# Reading a nanobody interface on a FeoA domain

The nanobody followed here covers a patch of a FeoA domain protein from Symmachiella, where the start of the target chain meets short helices and neighbouring strands. Methionine, proline, leucine and phenylalanine make this surface largely nonpolar, with polar side chains among them.

Target sequence: MIPLQLLNAGETADIAMIGGETSLVTRLNEMGFREGEVVHMVRSGEPCIVAVGNHRLTFRGNETAHIFVNLLSHPPHPSATVTGARED

Starting nanobody: QVQLVESGGGLAKPGGSLRLSCVATGTIFRILLMGWYRQAPGKDRELVAEIFINGTTNYADSVKGRFTISRDDAKNAVYLQMSDLKSEDTAVYYCNIWEEIYRGGRPTPEQYWGQGTRVTVSS

Co-folded model of the target and the binder:
Amino acid sequence: MIPLQLLNAGETADIAMIGGETSLVTRLNEMGFREGEVVHMVRSGEPCIVAVGNHRLTFRGNETAHIFVNLLSHPPHPSATVTGARED
Amino acid sequence: QVQLVESGGGLAKPGGSLRLSCVATGTIFRILLMGWYRQAPGKDRELVAEIFINGTTNYADSVKGRFTISRDDAKNAVYLQMSDLKSEDTAVYYCNIWEEIYRGGRPTPEQYWGQGTRVTVSS
């Protein structure tokens, strides 16, 4: 799992969690950014452009949303592997 | 039970420097993101700087070129070197981290905040 901003251009991932102020989280949900949704990194960097469905959203570094994702596409597609020094 | 211990705040003159430190204590496996936020009286809390697990940094426009964030993963620490301080930098500064933990075998991000350290810039 990684912060959304660490996706490279062309990668896809699923949203694991969205944190931040309730109003900001609600706005992101309305644009299709929800847990379990697939996102695509269109342009990495500052700002970055991310796509979900038919929406494109620009993220800049001064925004307070924290979006965590699980990478889905990387050549070859990585299998999720749990390697934990800490578990619940 | 991760706990954040902040230090390095205090009084500075305009143009001066301060270095903030934050050390995360407890059993820690993977810190995805570390950062500093600030809140001035009567204002909303705002991001100052953050540093990702891969070393990529992000700064608020108001501090670019003046502040430098760094992390020391051996110590589970994040630092903010503040230079060319201005009166508008007066605020309580909060350390923040996101740790990857496992709940029922699933990776889950967990957020932790420090209690804040006050920085006052005045002549």
């Amino acid at each position: 799992m990684i912060p959304l901003q660490l996706l490279n251009a062309g990668e896809t991932a699923d949203i694991a969690m969205i944190g931040g102020e309730t109003s900001l989280v609600t706005r992101l949900n309305e644009m299709g950014f929800r847990e379990g949704e697939v996102v695509h990194m269109v342009r990495s960097g500052e700002p970055c452009i991310v796509a979900v469905g038919n929406h494109r959203l620009t993220f800049r570094g001064n925004e307070t949303a924290h979006i965590f994702v699980n990478l889905l596409s990387h050549p070859p597609h990585p299998s999720a592997t749990v390697t934990g020094a800490r578990e619940d | 039970q991760v706990q954040l211990v902040e230090s390095g705040g205090g009084l500075a003159k305009p143009g001066g420097s301060l270095r903030l430190s934050c050390v995360a204590t407890g059993t820690i496996f993977r810190i995805l993101l570390m950062g500093w936020y600030r809140q001035a009286p009567g204002k909303d809390r705002e991001l100052v700087a953050e540093i990702f697990i891969n070393g990529t940094t992000n700064y608020a426009d108001s501090v670019k070129g003046r502040f430098t964030i760094s992390r020391d993963d051996a110590k589970n620490a994040v630092y903010l070197q503040m230079s060319d301080l201005k009166s508008e930098d007066t605020a309580v500064y909060y350390c923040n981290i996101w740790e990857e933990i496992y709940r029922g075998g699933r990776p889950t991000p967990e957020q932790y905040w420090g209690q804040g350290t006050r920085v006052t810039v005045s002549s």

All structures and binding effects described here come from computation rather than experiment. Numbering runs sequentially along each chain, without an antibody scheme, and CDR1 to CDR3 are the nanobody's binding loops. Every replacement is made in the template, the best binder so far.

## 1. Threonine 56 to lysine and tyrosine 102 to arginine

In CDR2, Thr56 grazes target Leu6. In CDR3, Tyr102 lies against target Val82 and Glu87 and shares a backbone hydrogen bond with target Asp88. As a result of the two replacements, predicted affinity increases, and this variant becomes the template.

Lys56 only brushes target Gln5 and Leu6, and Arg102 has no lasting partner. However, the binder shifts and its Glu50 gains a hydrogen bond to target His66, which may explain the improvement. Neither replacement can be credited alone.

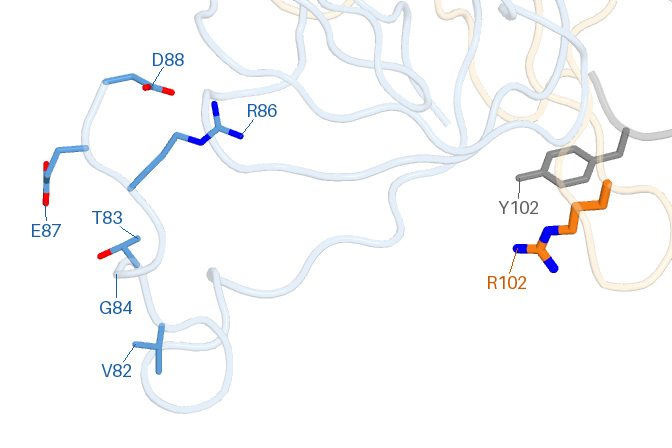
Tyrosine 102 to arginine near target Val82, Glu87 and Asp88, with the old side chain gray, the new one orange and target residues blue. Throughout, dashed lines are the polar contacts of just the one model drawn; a bond that most other predictions lack is treated as absent in the text.

## 2. Asparagine 58 to leucine and proline 109 to glycine

Asn58 in CDR2 skims target Asn62, while Pro109 in CDR3 rests on target Met1, Met17 and Phe68. If you make both replacements, predicted binding goes down, so the template stays.

The variant cannot be placed reliably on the target. Glycine may remove packing and loosen the loop, but the leucine could also be responsible.

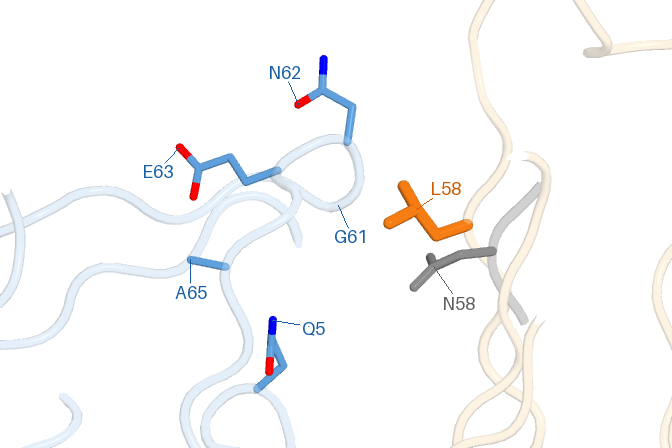
Asparagine 58 to leucine near target Gln5, Gly61 and Asn62.

## 3. Glutamate 99 to glutamine

In the template, Glu99 of CDR3 makes no persistent target contact. The glutamine variant's computed affinity is roughly maintained, and it is not adopted.

Gln99 also lacks a partner, suggesting that this charge matters little. Binder Trp98 picks up target Gly19 without evident benefit.

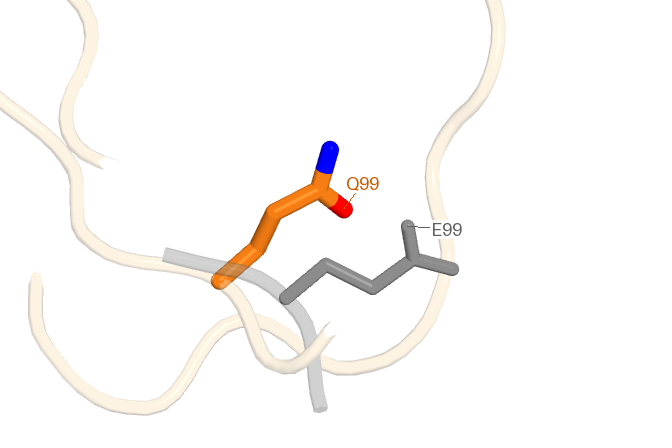
Glutamate 99 to glutamine, with no target residue near enough to draw.

## 4. Glutamate 100 to methionine

Glu100 in CDR3 lies against target Met1 and hydrogen-bonds to its backbone. The methionine form is predicted to grip the target far less tightly, so Glu100 stays.

No dependable bound arrangement emerges. The start of the target chain probably suits a polar, acidic partner, a role methionine cannot fill.

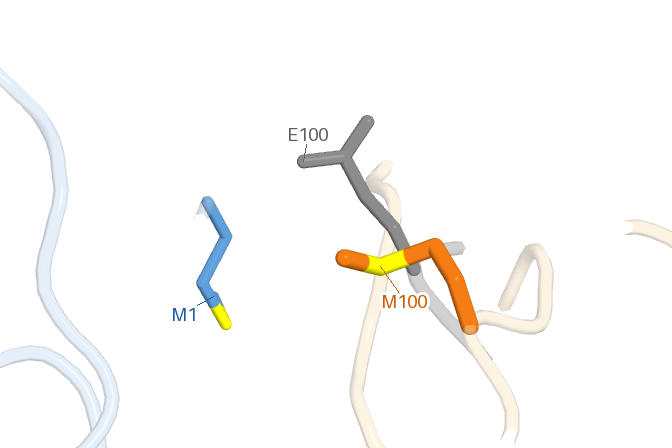
Glutamate 100 to methionine beside target Met1.

## 5. Asparagine 54 to isoleucine

Asn54 in CDR2 sits against target Leu6. Should it become isoleucine, recognition of the target is expected to deteriorate sharply, and the template is unchanged.

The variant's placement is uncertain, and the contacts do not explain the loss, since isoleucine ordinarily suits a leucine neighbour. Perhaps the loop needs a backbone turn that asparagine adopts more easily.

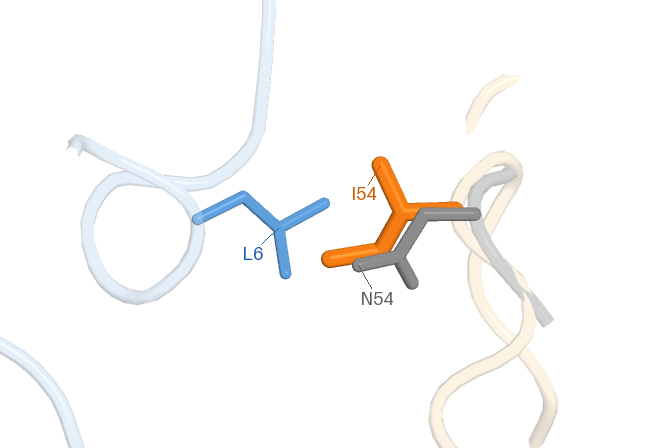
Asparagine 54 to isoleucine beside target Leu6, with the variant laid onto the template's pose.

## 6. Arginine 30 to glutamate and glutamate 50 to methionine

Arg30 in CDR1 hydrogen-bonds to the backbone of target Met1, and Glu50 in CDR2 to target His66. Edited at both positions, the binder is predicted to bind less strongly, so neither replacement is kept.

Neither new residue holds a target contact, the binder moves, and its Trp98 leaves target Met17. The lost hydrogen bonds are a plausible cause, though their shares cannot be separated.

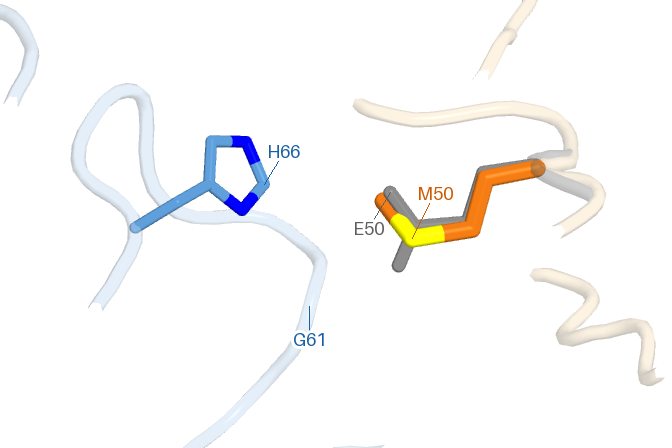
Glutamate 50 to methionine near target Gly61 and His66, with the template laid onto the new pose.

## 7. Leucine 32 to valine and lysine 56 to arginine

Leu32 in CDR1 leans on target Met1 and Phe68, while Lys56 lightly meets target Gln5 and Leu6. With these replacements, modelled affinity decreases, and the template stands.

The bound geometry is unresolved. Valine may be too short for the nonpolar patch, or arginine's broader tip may fit poorly.

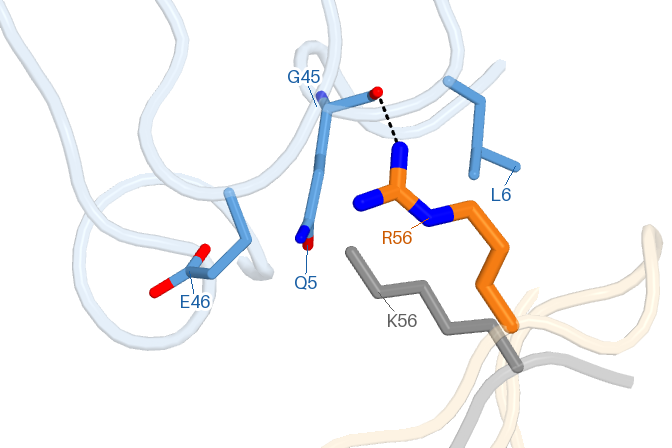
Lysine 56 to arginine near target Gln5, Leu6, Gly45 and Glu46.

## 8. Phenylalanine 52 to tyrosine and tryptophan 98 to leucine

Phe52 in CDR2 covers target Pro3, Gln5, Leu6 and Ala65, and Trp98 in CDR3 covers target Met17 and Phe68. If you replace both, predicted binding drops steeply, and the variant is set aside.

Its contacts cannot be assigned with confidence. Burying tyrosine's hydroxyl could be costly, as could losing tryptophan's broad ring.

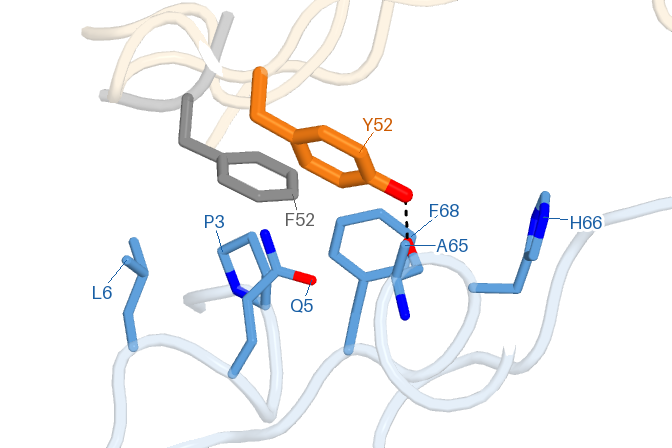
Phenylalanine 52 to tyrosine near target Pro3, Gln5, Leu6 and Ala65.

## 9. Leucine 32 to lysine and leucine 33 to tyrosine

Leu32 contacts target Met1 and Phe68, while its CDR1 neighbour Leu33 just reaches target Ala65 and His66. This variant's computed affinity decreases greatly, so both leucines stay.

No clear binding position is found. Lysine would bring charge to a nonpolar patch and tyrosine might crowd the interface; either could account for the loss.

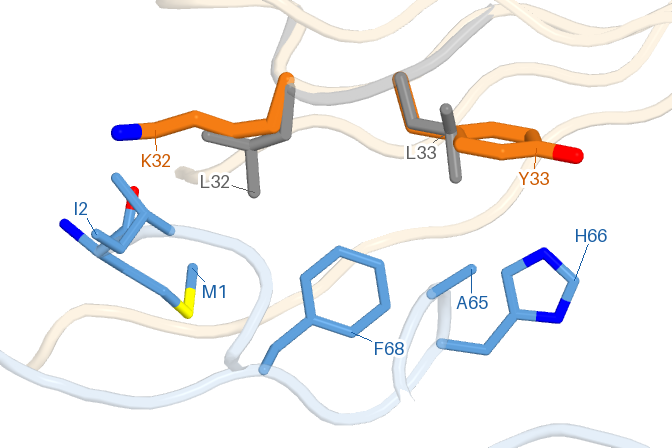
Leucine 32 to lysine and leucine 33 to tyrosine near target Met1, His66 and Phe68, with the variant laid onto the template's pose.

## 10. Proline 109 to arginine

Pro109 nestles against target Met1, Met17 and Phe68. The arginine form is predicted to grip much less tightly and is not kept.

How it would sit is unclear, but a long, charged side chain probably fits badly among these oily residues.

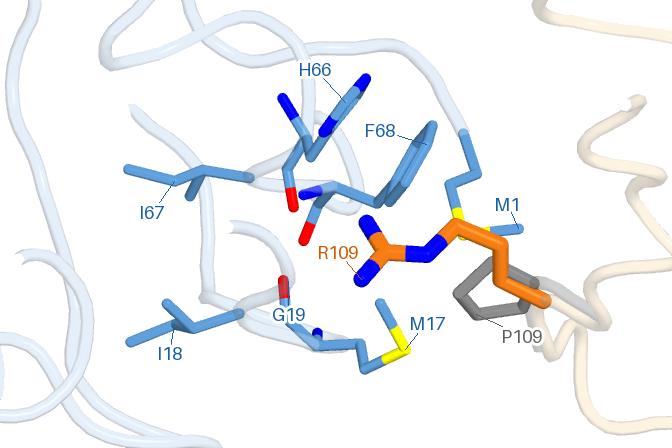
Proline 109 to arginine near target Met1, Met17 and Phe68, with the variant laid onto the template's pose.

## 11. Leucine 33 to isoleucine and arginine 106 to lysine

Leu33 has only glancing contact with target Ala65 and His66, as does Arg106 of CDR3 with target Ala16. Should both be replaced, recognition is expected to improve, and this variant becomes the template.

The binder resettles with Ile33 against target Pro3, His66 and Phe68, while Lys106 is unengaged. Binder Trp98 gains packing with target Gly19 and His66 and a hydrogen bond to the latter, although binder Arg30 loses its bond to target Met1. Isoleucine's branching may fit better, but its effect is not isolated.

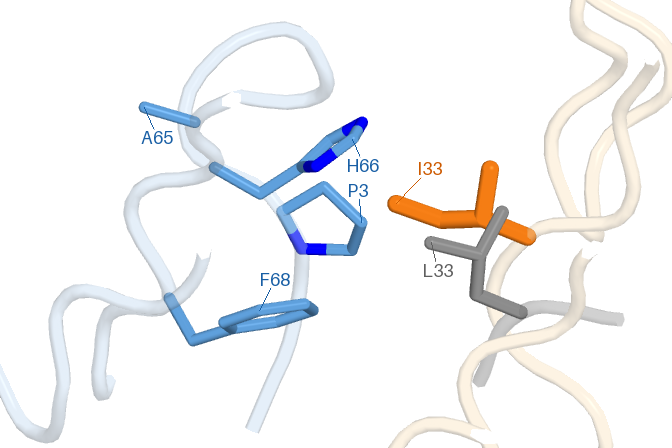
Leucine 33 to isoleucine near target Pro3, Ala65, His66 and Phe68.

## 12. Leucine 32 to tryptophan and arginine 102 to phenylalanine

In this template, Leu32 meets target Phe68 and Arg102 meets target Glu87. With both replaced, the binder is predicted to bind less strongly, so the template stays.

Trp32 spreads over target Ile2, Pro3, Leu6 and Phe68, and binder Lys56 hydrogen-bonds to the backbone of target Gly45. Yet Phe102 finds no stable contact, and binder Ile33 loses target Phe68. The large ring may gain its contacts at its neighbour's expense, though position 102 could also matter.

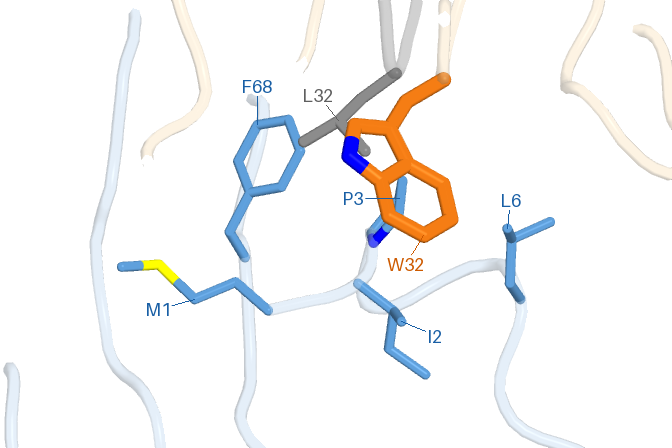
Leucine 32 to tryptophan near target Ile2, Pro3, Leu6 and Phe68.

## 13. Proline 109 to alanine

Pro109 still rests on target Met1, Met17 and Phe68. As a result of this replacement, predicted affinity increases, and Ala109 enters the template.

Alanine keeps only target Phe68. Binder Glu100 regains its hydrogen bond to the backbone of target Met1, while binder Trp98 loses its bond to target His66. Alanine may ease the loop's fit while avoiding glycine's floppiness and arginine's bulk and charge.

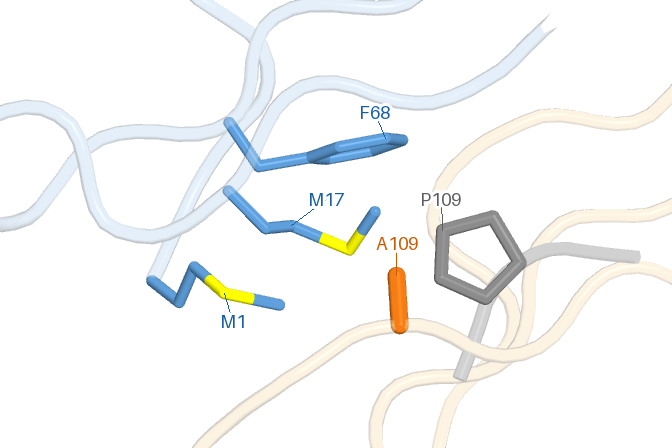
Proline 109 to alanine near target Met1, Met17 and Phe68.

## 14. Threonine 108 to leucine

Thr108 in CDR3 brushes target Met1 and Met17. If you make it leucine, predicted binding stays about level, and the template keeps threonine.

Leu108 settles against target Met17, and binder Lys106 forms a salt bridge with target Glu35. These added contacts do not explain the flat outcome.

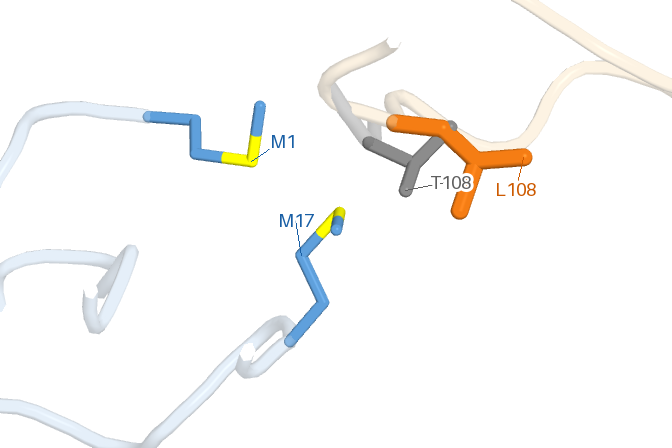
Threonine 108 to leucine beside target Met1 and Met17.

## 15. Phenylalanine 52 to leucine

Phe52 lies across target Pro3, Gln5 and Leu6. The leucine variant's computed affinity increases greatly, making it the template.

Leu52 touches the same residues, but the binder shifts. Its Lys56 now presses on target Gln5, and its Asn58 hydrogen-bonds to that glutamine and trades target Gly61 for Asn62. Binder Leu32 loses target Pro3, and binder Glu100 loses its hydrogen bond to target Met1. The smaller nonpolar side chain probably lets CDR2 seat more snugly.

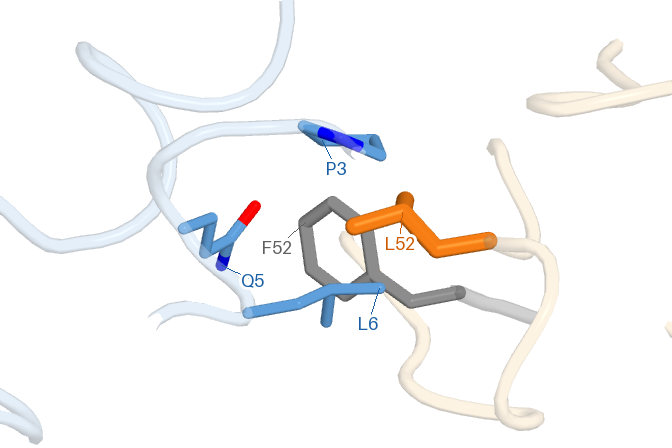
Phenylalanine 52 to leucine against target Pro3, Gln5 and Leu6.

## 16. Asparagine 58 to serine

Asn58 hydrogen-bonds to target Gln5 and rests against target Asn62. With serine here, the binder is predicted to bind far less strongly, so Asn58 stays.

Ser58 bonds instead to the backbone of target Gly61, and the binder moves. Its Pro107 gains target Met1, but its Leu52 loses target Pro3 and its Lys56 loses target Gln5 and Leu6. Serine seems too short to preserve the link to the glutamine.

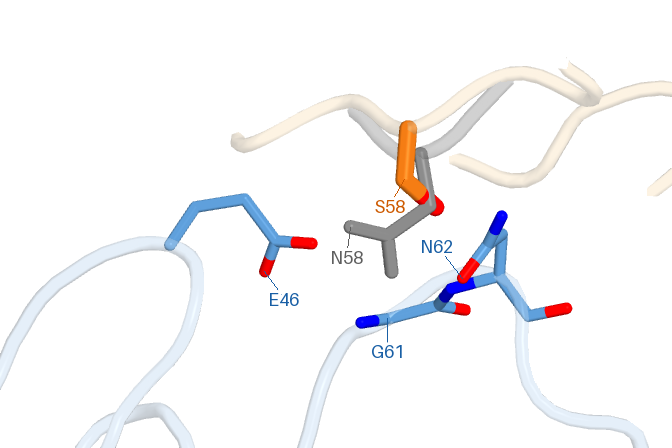
Asparagine 58 to serine near target Glu46, Gly61 and Asn62, with the template laid onto the new pose.

## What this target wants from a binder

Variant 15 is the best design, with a confidently modelled interface and far better predicted binding than the start. It carries Ile33, Leu52, Lys56, Arg102, Lys106 and Ala109.

Final sequence: QVQLVESGGGLAKPGGSLRLSCVATGTIFRILIMGWYRQAPGKDRELVAEILINGKTNYADSVKGRFTISRDDAKNAVYLQMSDLKSEDTAVYYCNIWEEIRRGGKPTAEQYWGQGTRVTVSS

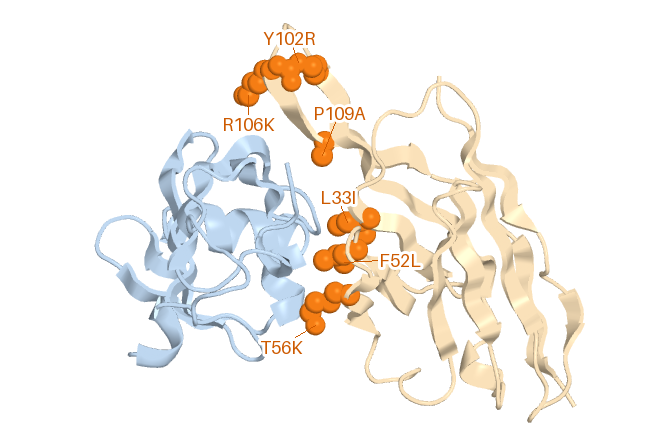
The whole final complex, with the target pale blue, the binder pale orange and side chains that differ from the start as orange spheres.

The predictions favor modestly sized nonpolar side chains over the target's Pro3, Leu6 and Phe68: leucine at binder position 52, alanine at 109 and, judging from paired replacements, leucine at 32 and isoleucine at 33. Binder Trp98 supplies a broad ring across target Met17, Gly19 and Phe68.

Around this core they favor polar binder residues: Asn58 bonding to target Gln5, Asn54 beside target Leu6 and Glu100 against target Met1. Binder Arg30 and Glu50 hydrogen-bond to target Met1 and His66 respectively, and binder Lys56 lies along target Gln5 and Leu6, though none of these is tested alone.

The predictions argue against arginine at 109, serine at 58 and greasy replacements at 54 or 100, and more tentatively against charge or extra bulk at 32 and 33. On this surface, how well the loops seat together appears to matter more than how much any one side chain touches.